A binder for this site on the DUF86 domain-containing protein from Armatimonadota bacterium has to solve two chemical problems at once. The target's helices expose aromatic and aliphatic side chains that suit a hydrophobic cover, but among them lie charged groups that need water or a polar partner.

Target sequence: MARFNEELIAQRIAEIRQAVALLEPYARMSQQQFLTNREAVDAAKYRLLMGIESCAQVCSHLFSRLKGQAPDSIPSCFEQLSELGVVSAELAARLVQMARFRNMLVHRYQLVDDDRVYEIVQQSIQDWEAFIDNVQSFVEGYGYATPQE

Starting minibinder, 86 residues: QDFEKAAHKLLKQFMELRAENSGGDDDDDVFDFTEEDLEEFEELKKRYEELMEEIGESGDEDLLRMFGPDLSFFIDFFLKHIASNQ

Co-folded model of the target and the binder:
């Protein structure tokens, strides 16, 4: 049995890339354009939720396969990826912030600040692309370090 | 006919379905849905499925690609977390 389910990882990465593509037009808007376009604000919220969830599922998979147990929480999972050598401490910290924002979207949707949505959109495209690259490099490098017959 | 606006409206309703104010950070995805909330979820699901069918009949593959994954995501998301309450 392979150490990681590469088909699952590839599927989640495809979902992250789709979310990035759908968020790019909003990232190019000025803050004023974004905040005055109710449909853009709402669209960004569920695209962010979709992308964050796919990142979290990759994290949970990697953590479970490396540690043999489920992570305690989504933010805890991203913190642990830095200690496991998958991502930098800086990227892990930003992913933790995204995970906390995801909790706001899920549990307190009416309290979500539209200015905060715009900030997360600006940050997420770079961070998710970096996350994808780091995950792909880690999985590829880990497989080559494991001898096969 | 503005399928894109209809899809966005329904997705917003999914996002708004029974948000809880729990105070502080909440990493627990357990949802305490009432019977009325579950009925609303089923109605939203049916309306979204009907919309995806209409888009499919229109032949607009770009809209299906854009909004089809959202339906699967929200259905899976809600069902997994409802079941964990039982």
């Amino acid at each position: 049995m392979a150490r990681f389910n590469e088909e699952l990882i590839a599927q989640r990465i495809a979902e992250i890339r789709q979310a990035v593509a759908l968020l790019e037009p909003y990232a190019r808007m000025s803050q004023q354009q974004f905040l005055t376009n109710r449909e853009a604000v709402d669209a960004a919220k569920y695209r962010l939720l979709m992308g964050i969830e796919s990142c979290a599922q990759v994290c949970s998979h990697l953590f479970s396969r490396l540690k043999g147990q489920a992570p305690d929480s989504i933010p805890s999972c991203f913190e642990q990826l830095s200690e496991l050598g998958v991502v930098s401490a800086e990227l892990a910290a930003r992913l933790v912030q995204m995970a906390r924002f995801r909790n706001m979207l899920v549990h307190r949707y009416q309290l979500v600040d539209d200015d905060r949505v715009y900030e997360i959109v600006q940050q997420s495209i770079q961070d998710w692309e970096a996350f994808i690259d780091n995950v792909q490099s880690f999985v590829e490098g880990y497989g080559y370090a494991t001898p096969q017959e | 006919q503005d399928f894109e606006k209809a899809a966005h409206k329904l997705l917003k309703q999914f996002m708004e379905l029974r948000a809880e104010n729990s105070g502080g950070d909440d990493d627990d995805d357990v949802f305490d849905f009432t019977e009325e909330d579950l009925e609303e979820f089923e109605e939203l699901k049916k309306r979204y499925e009907e919309l995806m069918e209409e888009i499919g009949e229109s032949g607009d593959e770009d809209l299906l690609r854009m909004f089809g994954p959202d339906l699967s995501f929200f259905i899976d998301f809600f069902l997994k977390h409802i079941a964990s309450n039982q």

All structures here, and all gains, losses and unchanged results, are computed rather than measured. Each round mutates the parent sequence, the best design so far, and only improvements are carried forward. Mutated positions always belong to the binder, and the residues they contact belong to the target.

## Round 1: F67D

Phe67, in binder helix 3, only grazes target Arg47. What does F67D do?

Predicted affinity decreases, and the variant cannot be placed reliably on the target. Aspartate might seem a partner for arginine, but the lost ring may matter more for the binder's own packing.

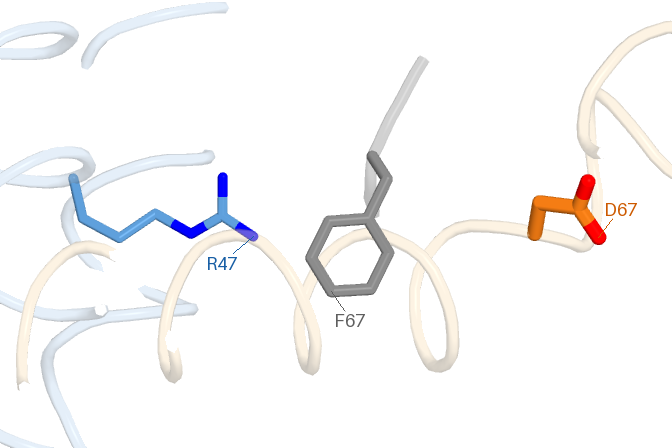
F67D overlaid on the parent's pose near target Arg47, with the old side chain gray, the new one orange and target residues blue. The close-ups each come from a single predicted structure, whose polar contacts are dashed; a bond that most other predictions lack is treated as absent in the text.

## Round 2: R65T

Arg65, also in helix 3, makes marginal contact with target Gln18. How does R65T fare?

The mutation is computed to be unfavorable, leaving the binding geometry uncertain. So faint a contact explains little, though β-branched threonine may suit the helix less well.

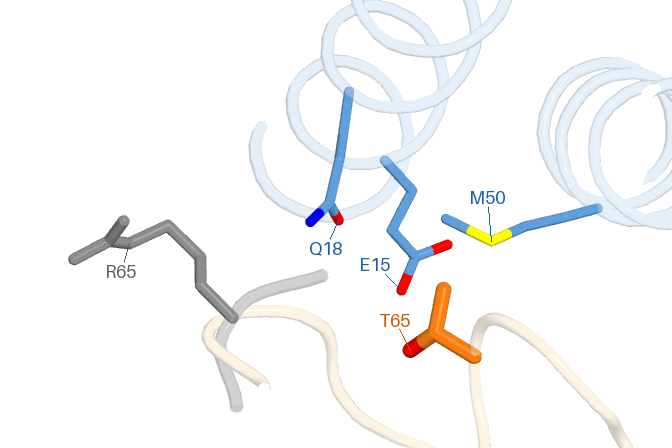
R65T overlaid on the parent's pose, with target Glu15, Gln18 and Met50.

## Round 3: D28K/F77L

Loop residue Asp28 brushes target His107, while Phe77 in helix 3 rests against Glu53 and Val106. What follows from D28K/F77L?

The pair is predicted to weaken binding, and no dependable complex emerges. Leucine may cover less surface than the ring, or the charge reversal may disturb the loop.

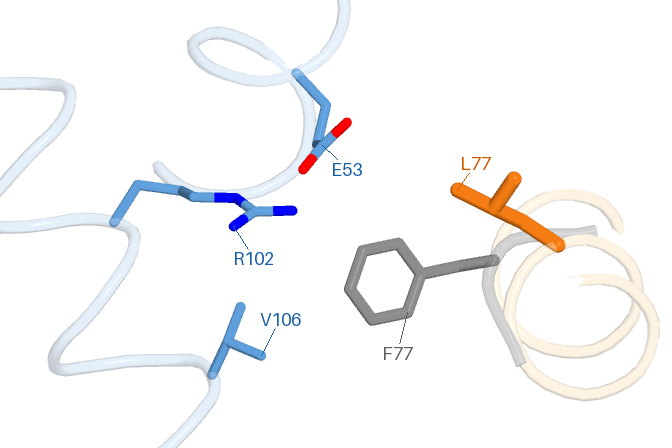
F77L overlaid on the parent's pose, with target Glu53, Arg102 and Val106.

## Round 4: H8F/L11V

In helix 1, His8 and Leu11 both lie against target Tyr46, and His8 hydrogen-bonds to it. What is the effect of H8F/L11V?

Predicted affinity is lower, with the new contacts uncertain. Phenylalanine cannot keep the hydrogen bond and valine has less reach, so either could loosen the hold on Tyr46.

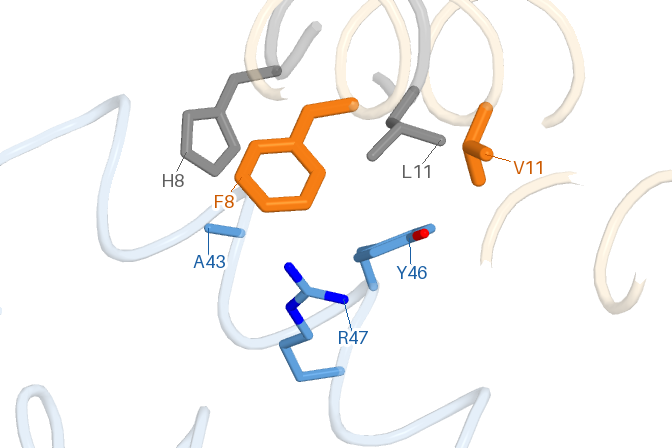
H8F/L11V with target Ala43, Tyr46 and Arg47.

## Round 5: K5D/D29E

Lys5 in helix 1 skims target Glu39, and loop residue Asp29 forms a salt bridge with Arg102 while near the like-charged Glu53. How does K5D/D29E compare?

It is inferior by the score and has no reliable placement. Asp5 may repel Glu39, and the longer Glu29 may fit poorly between the target's charges.

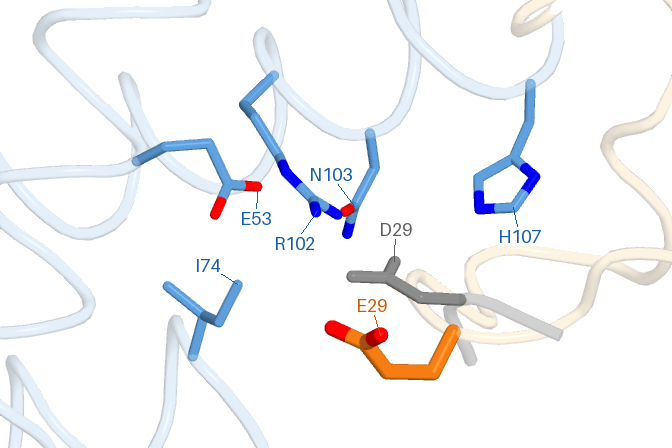
D29E overlaid on the parent's pose, with target Glu53, Arg102 and His107.

## Round 6: F67Y/F74R

In helix 3, Phe67 just reaches target Arg47, and Phe74 covers Tyr46 and Leu49. What happens with F67Y/F74R?

Predicted affinity decreases, and the complex is poorly defined. Putting arginine's charge against a hydrophobic patch is a plausible cause, although Tyr67 could contribute.

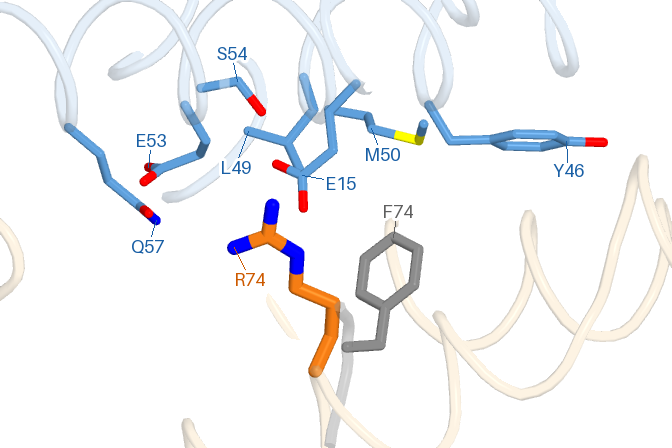
F74R overlaid on the parent's pose, with target Tyr46, Leu49, Met50 and Glu53.

## Round 7: F31M/F67S

Loop residue Phe31 sits against target Val106 and His107, while Phe67 in helix 3 lightly contacts Arg47. Where does F31M/F67S leave the design?

The combination is computed to be unfavorable, with no trustworthy arrangement on the target. Two aromatic rings disappear together, and either loss could cost packing.

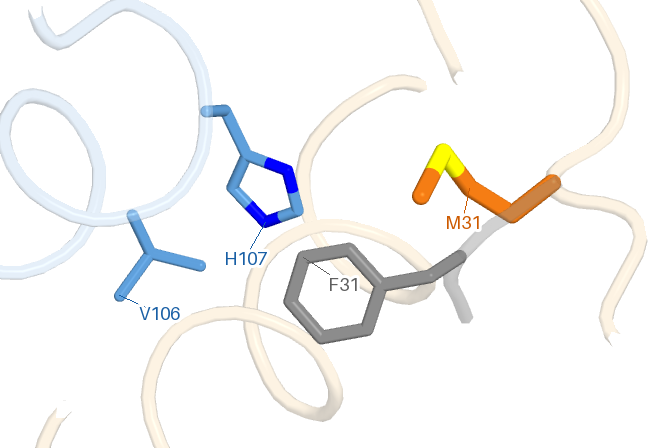
F31M overlaid on the parent's pose, with target Val106 and His107.

## Round 8: D26P

Asp26, in an acidic binder loop, grazes target Asn103. What does D26P do?

Predicted affinity increases, and Pro26 joins the parent sequence. Its backbone hydrogen-bonds to Asn103, although binder Phe74 loses its packing against Tyr46. Proline restricts backbone motion and may hold the loop in a suitable shape.

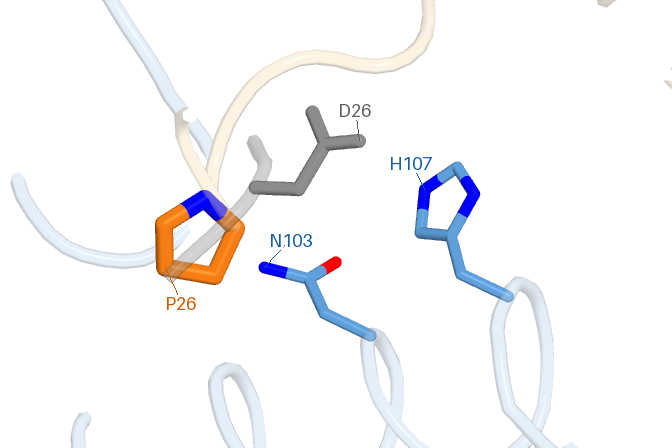
D26P with target Asn103 and His107.

## Round 9: H8S/F73T

His8 in helix 1 contacts target Glu39 and hydrogen-bonds to Tyr46, while Phe73 in helix 3 spans Leu49, Met50 and Glu53. How does H8S/F73T fare?

Predicted affinity is much lower, and the binder's position becomes uncertain. Shrinking both side chains probably strips support from both contacting helices.

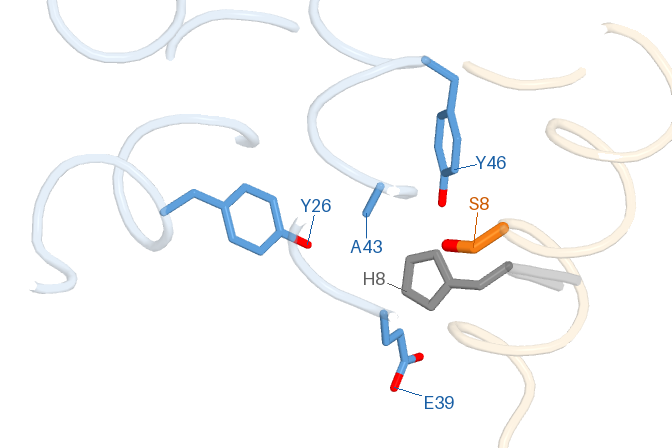
H8S overlaid on the parent's pose, with target Tyr26, Glu39, Ala43 and Tyr46.

## Round 10: L11M/R18M

In helix 1, Leu11 leans on target Tyr46, and Arg18 has no lasting target contact. What follows from L11M/R18M?

The pair is predicted to strengthen binding, and both mutations are kept. Met11 stays against Tyr46, and Met18 brushes Val106. In the binder loop, Pro26 trades its Asn103 hydrogen bond for packing against His107, while the Gly24 backbone and Asp29 gain hydrogen bonds to Arg108 and His107, respectively. Flexible methionines may let the interface settle, but neither can be credited alone.

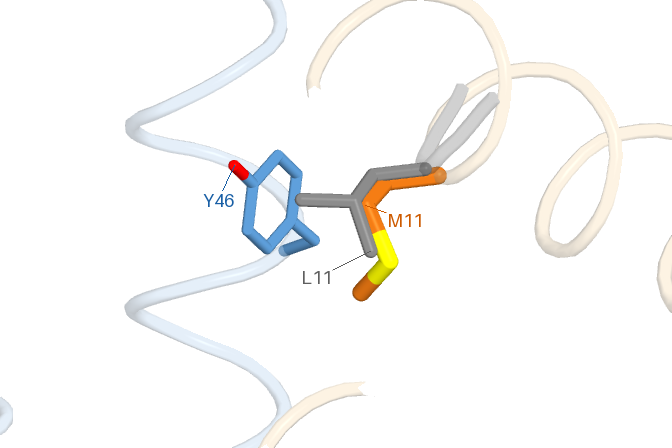
L11M with target Tyr46.

## Round 11: V30I/F31L

In the loop, Val30 skims target His107, and Phe31 covers Val106 and His107. What is the effect of V30I/F31L?

Predicted affinity decreases. Leu31 retains only Val106, Ile30 makes no persistent contact, and the binder shifts, bringing its Glu4 near target Glu39 and costing its Lys12 packing against Asp42 and Tyr109. The ring at position 31 may help set the binder's orientation.

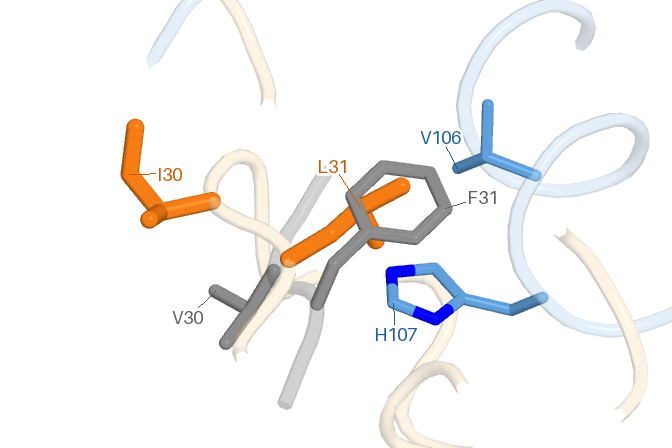
V30I/F31L with target Val106 and His107, the parent overlaid on the new pose.

## Round 12: D27K

Loop residue Asp27 hydrogen-bonds to target Asn103. What happens with D27K?

Predicted affinity is essentially unchanged, so the parent sequence keeps Asp27. Lys27 only grazes Asn103, suggesting that the hydrogen bond adds little, perhaps because water can replace it.

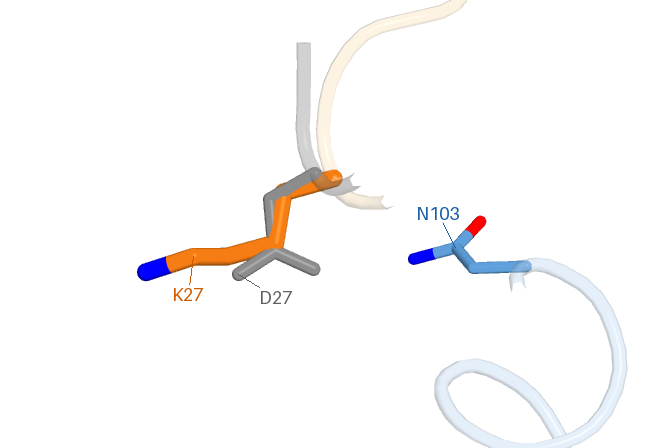
D27K with target Asn103.

## Round 13: K12R

Lys12 in helix 1 lies against target Asp42 and Tyr109, forming a salt bridge with the former. How does K12R compare?

It is superior by the score and is carried forward. Arg12 keeps the packing and salt bridge with Asp42, though not the Tyr109 contact. Binder Pro26 gains packing against Asn103 and Arg108, and binder Phe77 against Leu49. Arginine's broader charged group may preserve the bridge while allowing a better fit elsewhere.

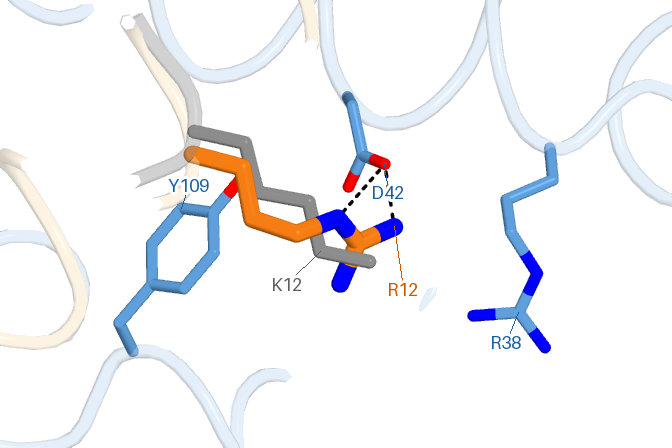
K12R with target Arg38, Asp42 and Tyr109.

## Round 14: D28K

Loop residue Asp28 now has no persistent target contact. What does D28K do alone?

It is predicted to weaken binding greatly. The backbones of binder Lys28 and Asp25 gain hydrogen bonds to His107, while binder Pro26 exchanges packing against Asn103 and His107 for a backbone bond to Asn103. Charge reversal may reshape the loop or reduce its attraction to the target's arginines, which would also fit round 3.

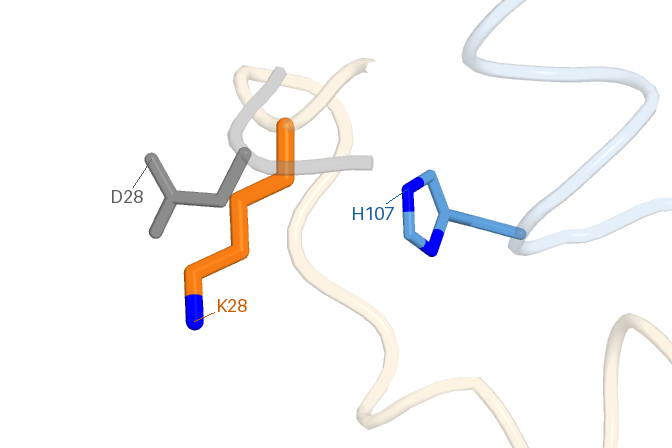
D28K with target His107.

## Round 15: M66D/F77V

In helix 3, Met66 brushes target Arg47, and Phe77 nestles among Leu49, Glu53, Arg102 and Val106. How does M66D/F77V fare?

Predicted affinity is lower. Asp66 meets Leu22, but Val77 makes no lasting contact, and binder Lys80 loses its salt bridge with Glu53. As in round 3, a smaller residue at position 77 probably leaves surface uncovered, though neither round isolates it.

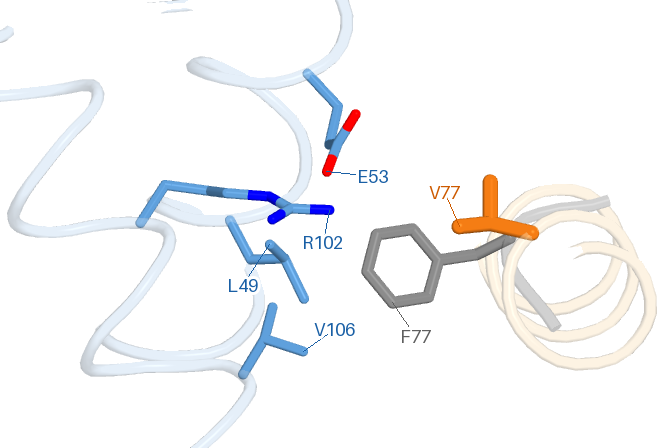
F77V with target Leu49, Glu53, Arg102 and Val106.

## Round 16: R12Q/F73N

Arg12 in helix 1 pairs with target Asp42, and Phe73 in helix 3 covers Leu49, Met50 and Glu53. What follows from R12Q/F73N?

The pair is computed to be strongly unfavorable, with no credible complex. Neutral amides supply neither a salt bridge nor a broad hydrophobic face, and both losses may count.

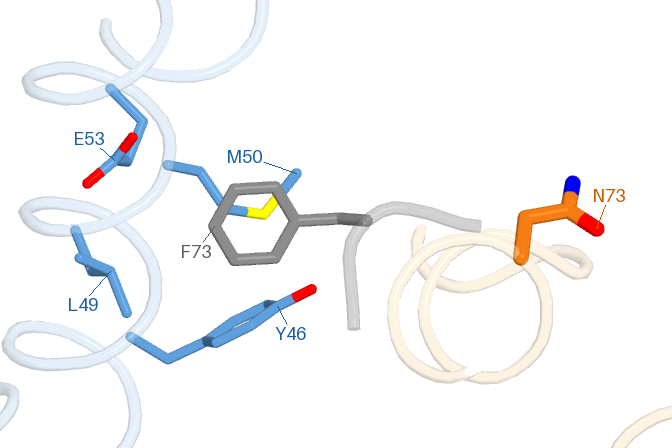
F73N overlaid on the parent's pose, with target Tyr46, Leu49, Met50 and Glu53.

## Round 17: M66V/F78L

In helix 3, Met66 lightly contacts target Arg47, while Phe78 has no regular target partner. What is the effect of M66V/F78L?

Predicted affinity is higher, and both mutations enter the parent sequence. Val66 rests against Leu22, and Leu78 stays off the interface. Binder Phe74 gains contact with Met50 as binder Phe77 loses Leu49. The hydrophobic match with Leu22 may help, as may internal repacking around Leu78.

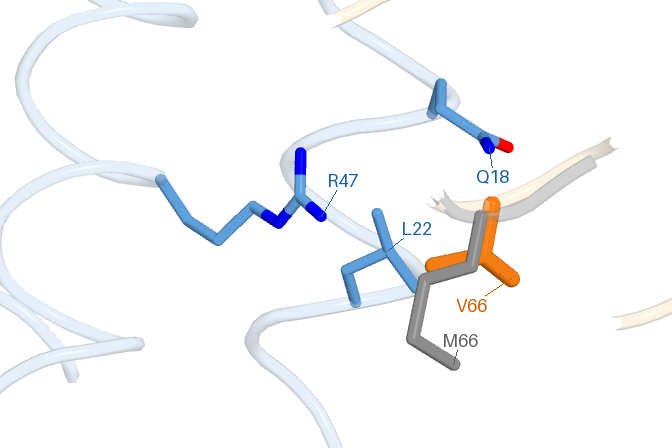
M66V with target Gln18, Leu22 and Arg47.

## Round 18: S22A/P69I

Loop residue Ser22 touches and hydrogen-bonds to target His107, while Pro69 in helix 3 has no consistent target contact. What happens with S22A/P69I?

Predicted affinity decreases sharply. Ala22 touches His107 without the hydrogen bond, and Ile69 reaches Gln18. Binder His8 loses its bond to Tyr46, and binder Pro26 its packing against Asn103 and Met104. Removing the hydroxyl may loosen the loop, or replacing proline may alter the helix's shape.

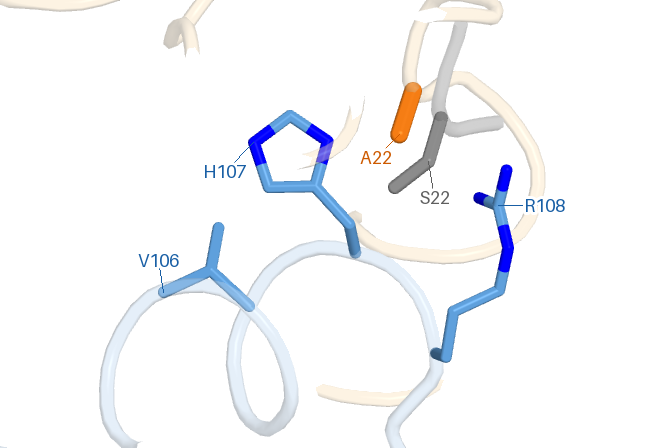
S22A with target Val106, His107 and Arg108.

## Round 19: D60Q

Asp60 lies in a binder loop without sustained target contact. How does D60Q compare?

It is inferior by the score and is dropped. Gln60 also stays clear of the target, yet binder Pro26 loses packing against Asn103, Met104 and Arg108. Local contacts do not explain this result.

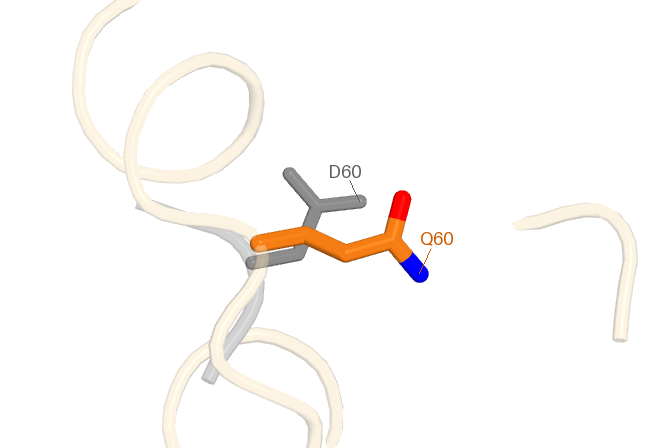
D60Q, with no target residue near enough to be drawn.

## What the predictions favor

The best design comes from round 17 and carries L11M/K12R/R18M/D26P/M66V/F78L. Its predicted affinity is far higher than the starting design's, and its interface is modelled with confidence.

Final sequence: QDFEKAAHKLMRQFMELMAENSGGDPDDDVFDFTEEDLEEFEELKKRYEELMEEIGESGDEDLLRVFGPDLSFFIDFLLKHIASNQ

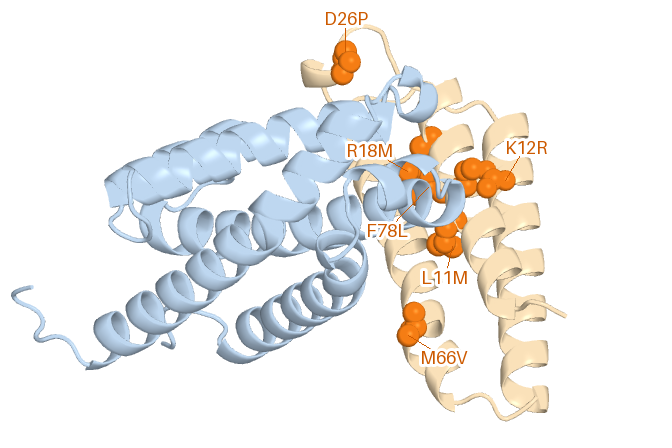
The final complex, with the target pale blue, the binder pale orange and the mutated side chains as orange spheres.

In binder helix 1, the predictions favor a hydrogen-bonding histidine at 8 and a flexible hydrophobic residue at 11 against target Tyr46, with arginine at 12 for Asp42. Methionines at 11 and 18 are favored as a pair. Binder Met15 covers target Tyr46, Leu49 and Tyr109, but is untested.

In helix 3, they favor aromatic rings at 73, 74 and 77 over target Leu49, Met50, Glu53 and Val106, bordered by salt bridges from binder Asp70 to Arg47 and binder Lys80 to Glu53. Valine at 66, facing target Leu22, is favored together with leucine at 78.

In the loop along target Arg102 to Arg108, they favor serine at 22, proline at 26, aspartates at 28 and 29, and phenylalanine at 31, while position 27 tolerates lysine.

The predictions disfavor smaller or polar replacements for the interface rings, lysine at 28, and the tested substitutions at 60, 65 and 67, even though those positions make little or no target contact. Preferences drawn from paired mutations remain tentative for each position alone.